Side-chain swaps in a minibinder against a Klebsiella LysR regulator

The target is a LysR family transcriptional regulator from Klebsiella pneumoniae.

Target sequence, possibly one domain of the protein: MNNALYNQIRIFQSIAREGNISAAARKLEITPPSVSNALRLLEEHIGHPLFVRTTRRIELTETGQQLLEQTAAAVETLEKSLEIIRGPEIRSPPGQ

Starting minibinder: MKEIKKLLKRLKEAIDKNDKDVNKVMYELWDELEDKVDDGRNEDFDKLNKAFDKVWDAERKLKNPDDFKKVVKAAKNFLKAAEKLVKELEEQ

A model of the two together, with the target as the first chain:
């Protein structure tokens, strides 16, 4: 998986969590145009829309729900792996 | 469109008052305008996006008083791009 695709998936996940593009952009510390473009590129790669608009909300399509479920575990595993490695270096030796 | 015109008025007032809420209003306005633009290419929306990015860049480069003038100018340009896009959308 190239860096662009991985980043597009992370942005997609943030949109799903936050419920709109601007909130995701604030959390990711990038612009809403950048978030929107990343989503568009991901949807082009997948070949299906990942969200639909309802009255005042952005909601997952069936494809979006599948993608969220299938990618969430992978990202969590990576983040947990970093936590385990970082933990030992932070901890002081006993009796020091 | 009523929500969008309300946000345009709020943005203009926030810029005039140098209100820290300028960014919040810009994000809300962008969301509403993005929802109105269909999947096709839209040149005025592209210009709005570039103007948004210029405000973002100017704010992150603030180091002295002259840089603040660049932020204000970029925010006014974003407002103009938003007003132009609104006019286009109303004509469709």
């Amino acid at each position: 998986m190239n860096n662009a695709l991985y980043n597009q998936i992370r942005i997609f996940q943030s949109i799903a969590r936050e419920g709109n593009i601007s909130a995701a952009a604030r959390k990711l510390e990038i612009t809403p145009p950048s978030v929107s473009n990343a989503l568009r590129l991901l949807e082009e790669h997948i070949g299906h829309p990942l969200f639909v608009r309802t009255t005042r909300r952005i909601e997952l399509t069936e494809t979006g729900q599948q993608l969220l479920e299938q990618t969430a575990a992978a990202v969590e595993t990576l983040e947990k792996s970093l936590e385990i490695i970082r933990g030992p270096e932070i901890r002081s030796p006993p009796g020091q | 469109m009523k929500e969008i015109k309300k946000l345009l008025k709020r943005l203009k007032e926030a810029i005039d008052k140098n209100d820290k809420d300028v960014n919040k209003v810009m994000y809300e306005l962008w969301d509403e305008l993005e929802d109105k633009v269909d999947d096709g290419r839209n040149e005025d929306f592209d210009k709005l996006n570039k103007a948004f990015d210029k405000v973002w860049d100017a704010e992150r480069k603030l180091k002295n008083p002259d840089d603040f003038k660049k932020v204000v100018k970029a925010a006014k340009n974003f407002l103009k791009a938003a007003e132009k896009l609104v006019k286009e959308l109303e004509e469709q």

All structures and binding outcomes here are computational predictions, and none has been measured.

Design 1. D31Q with W56Q on the target: probable large impairment. In the starting design, our first reference, the binder's Asp31 in helix 2 hydrogen-bonds to target Ser22, while Trp56 in helix 3 lies against target Glu29, Ile30 and Thr31. The variant has no reliable docked position. Losing the charge, the broad aromatic ring or both could be responsible.

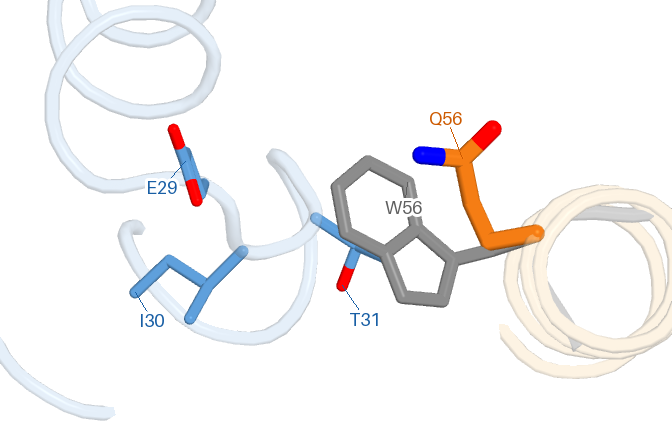
W56Q laid onto the reference pose near target Glu29, Ile30 and Thr31, with the old side chain gray, the new one orange and target residues blue. Here and below, any dashes link polar atoms that lie close in one sampled model; the text follows the consensus of the predictions, so the two can differ.

Design 2. Y27F with E34F, when placed in the reference, favorably shifts predicted binding. In the binder's helix 2, Phe27 keeps the tyrosine's backbone hydrogen bond to target Ser22 and its packing against Arg26 and Pro32. Position 34 trades a salt bridge with target Arg53 for ring contact with Arg53 and Ile21. Covering nonpolar surface may be worth more here than an ion pair, although the swaps are not tested separately. Both carry forward.

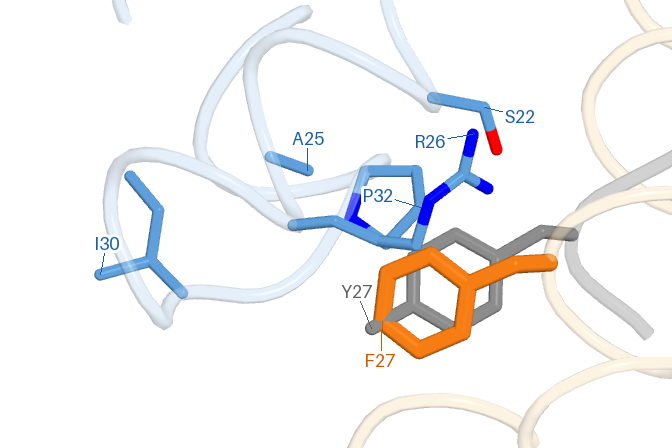
Y27F beside target Ser22, Arg26 and Pro32.

Design 3. Scoring of D35H against the target places its predicted binding above the reference. The binder's Asp35, in helix 2, only grazes target Arg56. Histidine hydrogen-bonds to the backbone of Thr54 and rests against Thr55, Arg56 and Arg57, so a polar ring seems to suit this target loop. The binder's Asp39 also gains a salt bridge to target Arg53. His35 joins the reference.

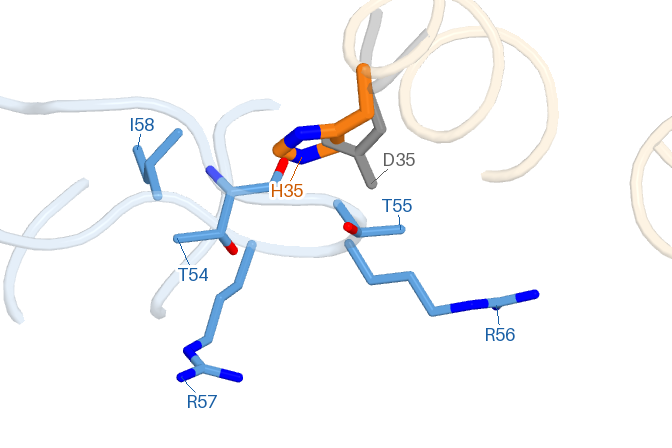
D35H beside the target stretch from Thr54 to Ile58.

Design 4. The F52K variant is one to drop, as it is expected to bind far worse. The binder's Phe52, in helix 3, covers target Thr31, Pro32 and Pro33, and with lysine the model finds no convincing complex. Proline rings stack well against aromatics but offer nothing to a charged amine, which probably explains the loss.

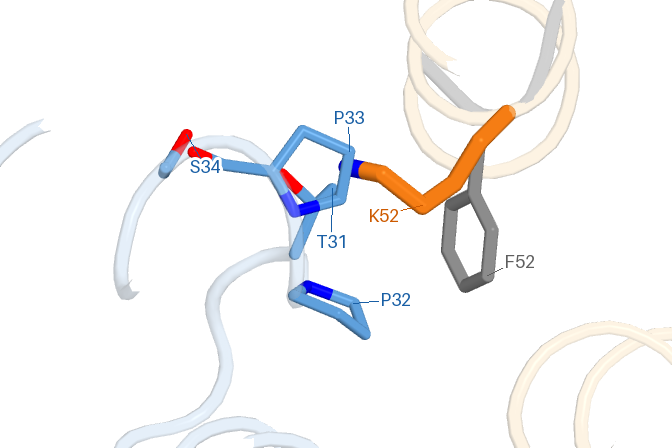
F52K laid onto the reference pose near target Thr31, Pro32 and Pro33.

Design 5. Seemingly, the K24D variant's predicted affinity is higher than that of the reference. The binder's Lys24, in helix 2, brushes target Arg26, bringing like charges together. Aspartate forms a salt bridge and a backbone hydrogen bond with that arginine, plausibly turning repulsion into attraction. We keep Asp24.

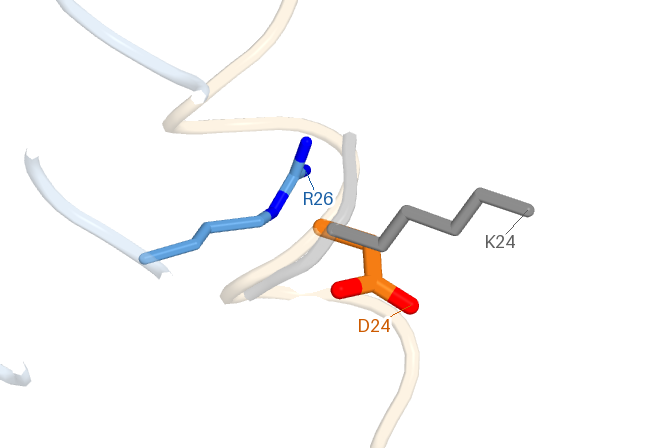
K24D beside target Arg26.

Design 6. The R41D variant has been compared with the reference, and its computed binding is judged worse. Neither residue at this binder loop position touches the target consistently, so contacts do not explain the result. Arg41 stays.

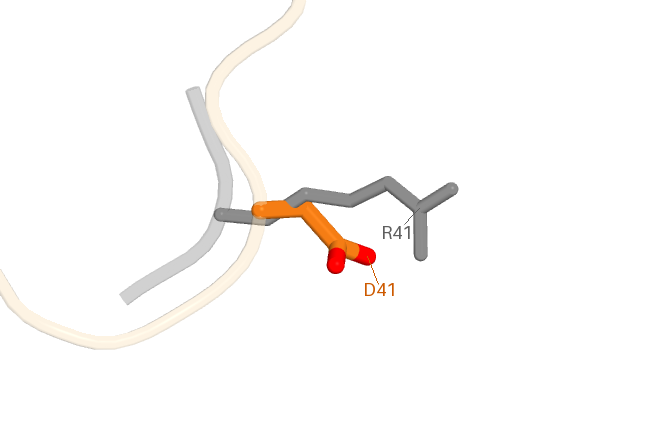
R41D, with no target residue near enough to draw.

Design 7. F34Y with W56F on the target: probable wash. The binder's Tyr34 meets target Ile21 and Arg53 just as phenylalanine does, and Phe56 covers the same target residues as tryptophan, Glu29 to Thr31. Both sites appear to tolerate a different aromatic ring. The reference is unchanged.

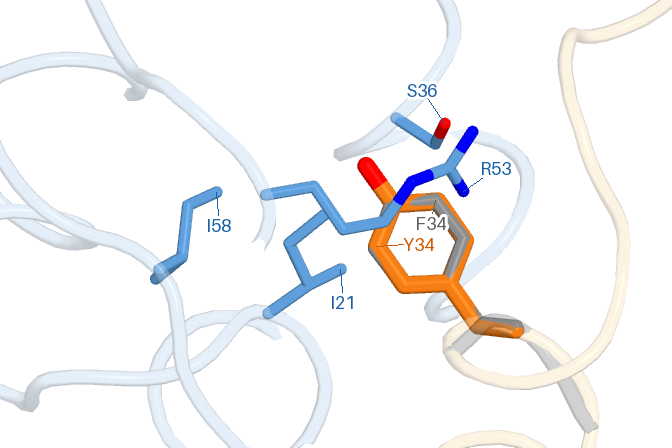
F34Y beside target Ile21, Ser36, Arg53 and Ile58.

Design 8. D38E, when placed in the reference, leaves predicted binding about where it was. Either acid in this binder loop makes only glancing contact with target Arg53. The extra methylene creates no salt bridge, and Asp38 stays.

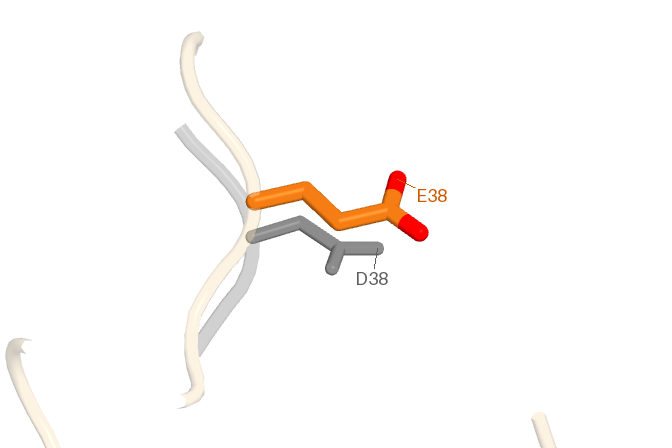
D38E, with no target residue in drawing range.

Design 9. Scoring of F27L with W56S places predicted binding far below the reference. The binder's Phe27 spans target Ser22, Ala25, Arg26 and Pro32, whereas leucine reaches only Pro32. Ser56 gives up the tryptophan's hold on target Glu29 and Ile30 and scarcely meets Thr31. The binder's Asp31 shifts from packing against target Ser22 to hydrogen-bonding with it, but that apparently cannot offset the loss of both rings.

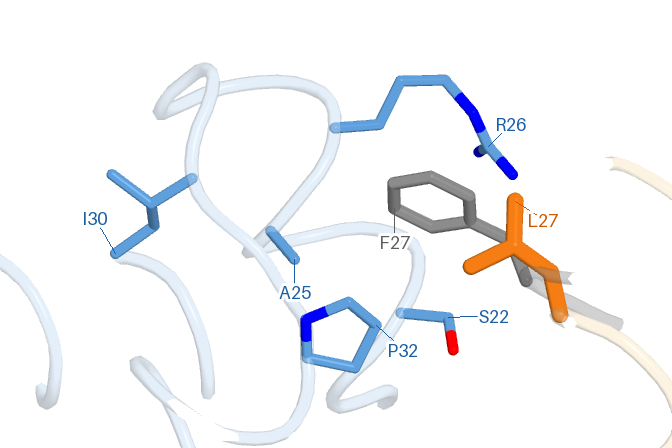
F27L beside target Ser22, Ala25, Arg26 and Pro32.

Design 10. The variant combining F27H, D31A, E32S and D38R is a drop, with far weaker binding predicted. His27 retains target Arg26 and Pro32 but loses Ser22 and Ala25, and Ala31 hardly reaches Ser22. Ser32 forfeits a salt bridge to target Arg56, while Arg38 finds no lasting partner. The binder sheds contacts and negative charge beside an arginine-rich surface, so no single swap can be blamed.

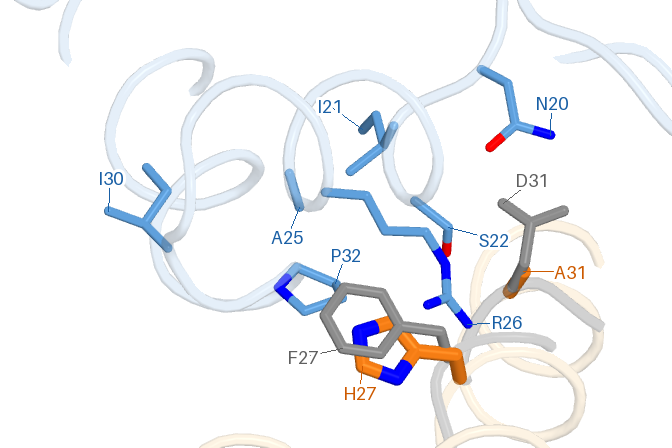
F27H and D31A near target Ser22, Ala25, Arg26 and Pro32.

Design 11. With E28D and D31E, modelled affinity is seemingly higher than that of the reference. Both swaps keep the charge in the binder's helix 2 and alter its reach. The shorter Asp28 forms a salt bridge with target Arg26, which glutamate only skims. The longer Glu31 adds packing against target Asn20 and hydrogen bonds to the Ser22 side chain and the backbone of Ile21 and Ser22. Exposed backbone amides at the start of a helix are natural partners for a carboxylate. Either swap may contribute, and both carry forward.

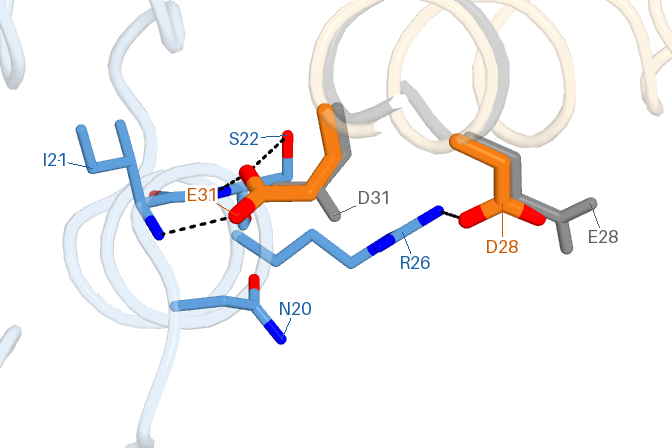
E28D and D31E beside target Asn20, Ile21, Ser22 and Arg26.

Design 12. The E13K variant has been weighed against the reference, and its predicted binding is judged about equivalent. This position in the binder's helix 1 has no persistent target contact with either charge, which fits the result. Glu13 stays.

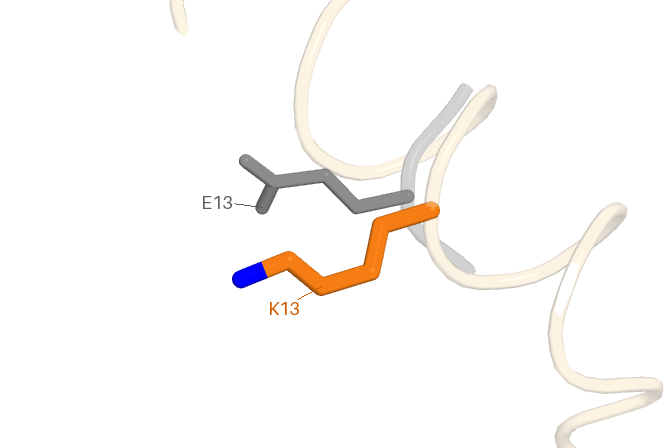
E13K, with no target residue close enough to show.

Design 13. E31P on the target: probable impairment. The binder's Pro31 still touches target Ser22 but loses Asn20 and all of the glutamate's hydrogen bonds. Proline cannot replace a carboxylate and may also strain helix 2. New packing between binder Asp39 and target Arg53 does not appear to compensate, so we retain Glu31.

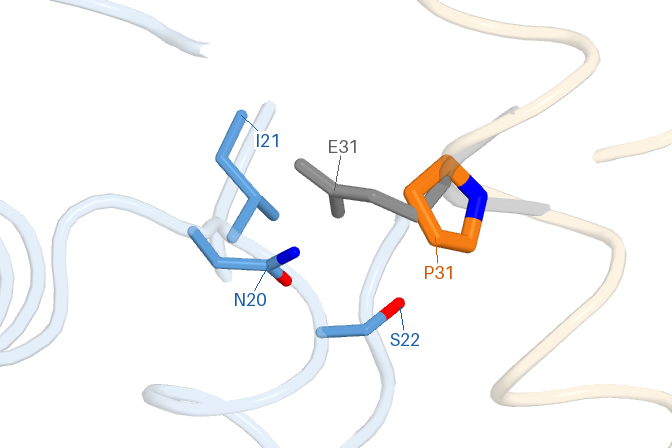
E31P beside target Asn20, Ile21 and Ser22.

Design 14. D53E, when placed in the reference, leaves computed binding essentially unchanged. The binder's Asp53, in helix 3, already hydrogen-bonds to target Thr31. Glutamate keeps that bond, packs against Thr31 and adds a bond to target Ser34. The cost of ordering a longer side chain may cancel the benefit, and the swap is set aside.

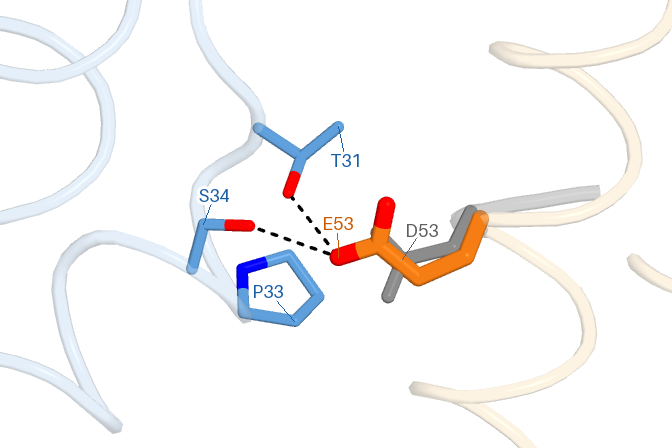
D53E beside target Thr31, Pro33 and Ser34.

Design 15. Scoring of R10K, D38P, G40L and D53E together places predicted binding above the reference. The binder's Lys10 has no regular target contact, and Glu53 repeats the bonds that bring no gain in design 14. The likelier source is the binder loop: Pro38 makes a backbone hydrogen bond to target Arg53, and Leu40 packs against that arginine where glycine offers nothing. Binder Asp39 loses its salt bridge to it, while Glu31 gains packing against target Ile21. No swap is proven responsible, and all four carry forward.

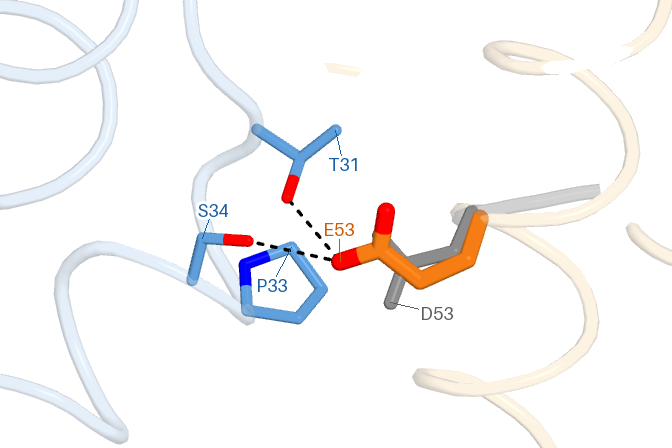
D53E beside target Thr31, Pro33 and Ser34.

Design 16. The E31F and E53Q variant is a drop, expected to bind far worse. No dependable pose emerges. Phenylalanine cannot make the binder's Glu31 hydrogen bonds to target Ile21 and Ser22, and glutamine removes the charge facing target Thr31 and Ser34. Design 13 makes position 31 a reasonable suspect, but both swaps could matter.

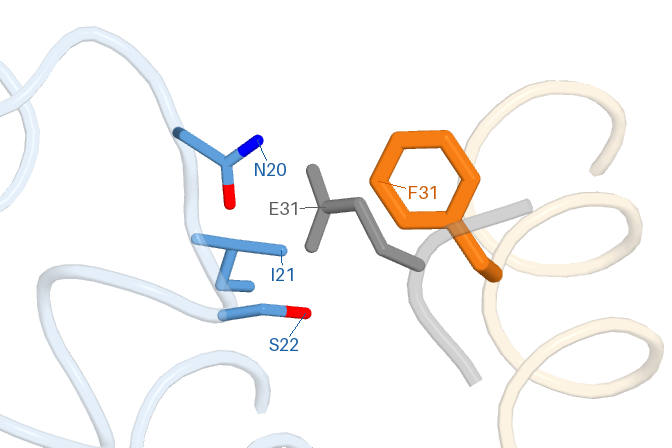
E31F near target Asn20, Ile21 and Ser22.

Design 17. With W56F and E88Q, predicted affinity is seemingly the same as that of the reference. The binder's Phe56 again covers target Glu29, Ile30 and Thr31, suggesting that one ring is enough. Position 88, in helix 4, makes no sustained contact either way, and binder Glu31 loses its packing against target Ile21 at little apparent cost. Neither swap is adopted.

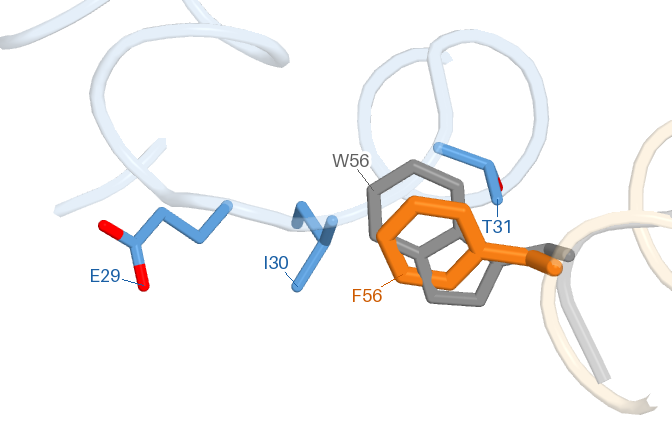
W56F beside target Glu29, Ile30 and Thr31.

Design 18. The W30Y and F52T variant has been scored against the reference, and its modelled binding is judged far worse. The binder's Trp30, in helix 2, spans target Ile21, Pro32, Pro33 and Ser36. Tyrosine keeps the prolines and hydrogen-bonds to Ser36 but loses Ile21. Thr52 retains only target Pro33, giving up Thr31 and Pro32. Neighboring contacts rearrange too, with both gains and losses. Thinner aromatic cover over the prolines is a plausible cause, consistent with design 4.

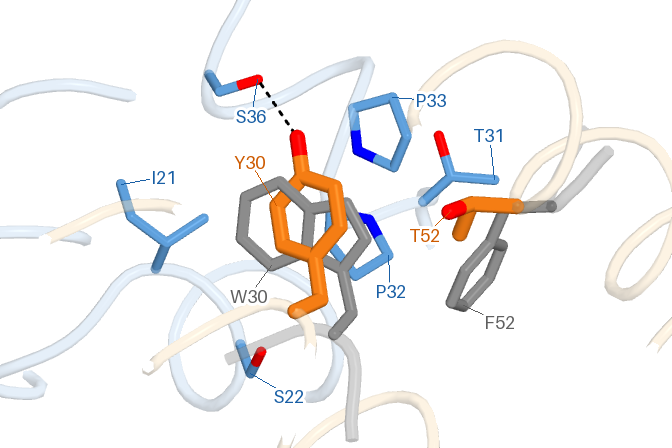
W30Y and F52T around target Ile21, Thr31, Pro32, Pro33 and Ser36.

Design 19. E31K with H35L on the target: probable impairment. The binder's Lys31 touches only target Asn20, losing the bonds to Ile21 and Ser22. Leu35 keeps target Arg56 and Arg57 but loses Thr55 and the bond to the Thr54 backbone. Both swaps remove polar anchors, which may account for the decline, and neither is kept.

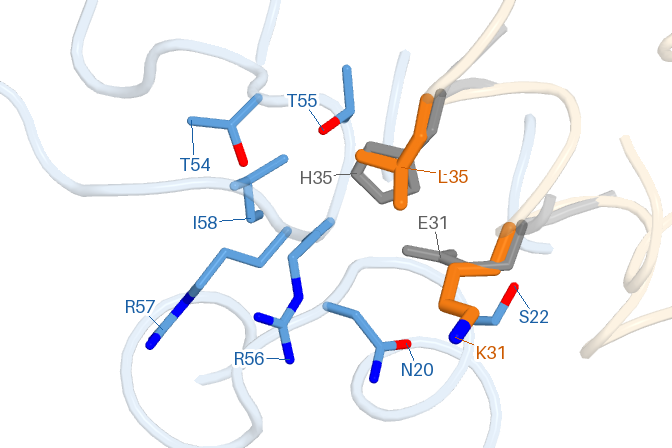
E31K and H35L near target Asn20, Ser22 and the Thr54 to Arg57 loop.

The best overall is design 15, which has a confidently modelled interface and is predicted to bind far better than the start. It carries R10K, K24D, Y27F, E28D, D31E, E34F, D35H, D38P, G40L and D53E.

Final sequence: MKEIKKLLKKLKEAIDKNDKDVNDVMFDLWEELFHKVPDLRNEDFDKLNKAFEKVWDAERKLKNPDDFKKVVKAAKNFLKAAEKLVKELEEQ

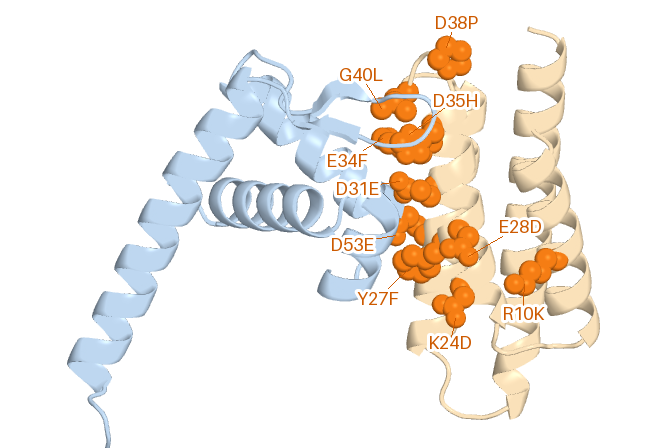
The final complex, with the target pale blue, the binder pale orange and side chains that differ from the start as orange spheres.

The predictions favor an aromatic core on the binder's helices 2 and 3. Phe27, Trp30 and Phe52 surround target Pro32, with the latter two also covering Pro33. Binder position 34 takes phenylalanine or tyrosine against target Ile21 and Arg53, and position 56 takes tryptophan or phenylalanine against target Glu29 to Thr31.

Around this core, they favor well-placed polar groups on the binder: aspartates at 24 and 28 for target Arg26, glutamate at 31 for target Ile21 and Ser22, histidine at 35 for the target's Thr54 loop, and either acid at 53 for target Thr31. Binder Pro38 and Leu40 appear to suit target Arg53.

The models argue against trading the core rings for smaller or polar side chains, removing the acid at binder position 31, or placing lysine opposite target Arg26, although several of these lessons rest on combined swaps. Changes away from the interface mostly offer no predicted gain, and R41D cautions that they can still carry a cost.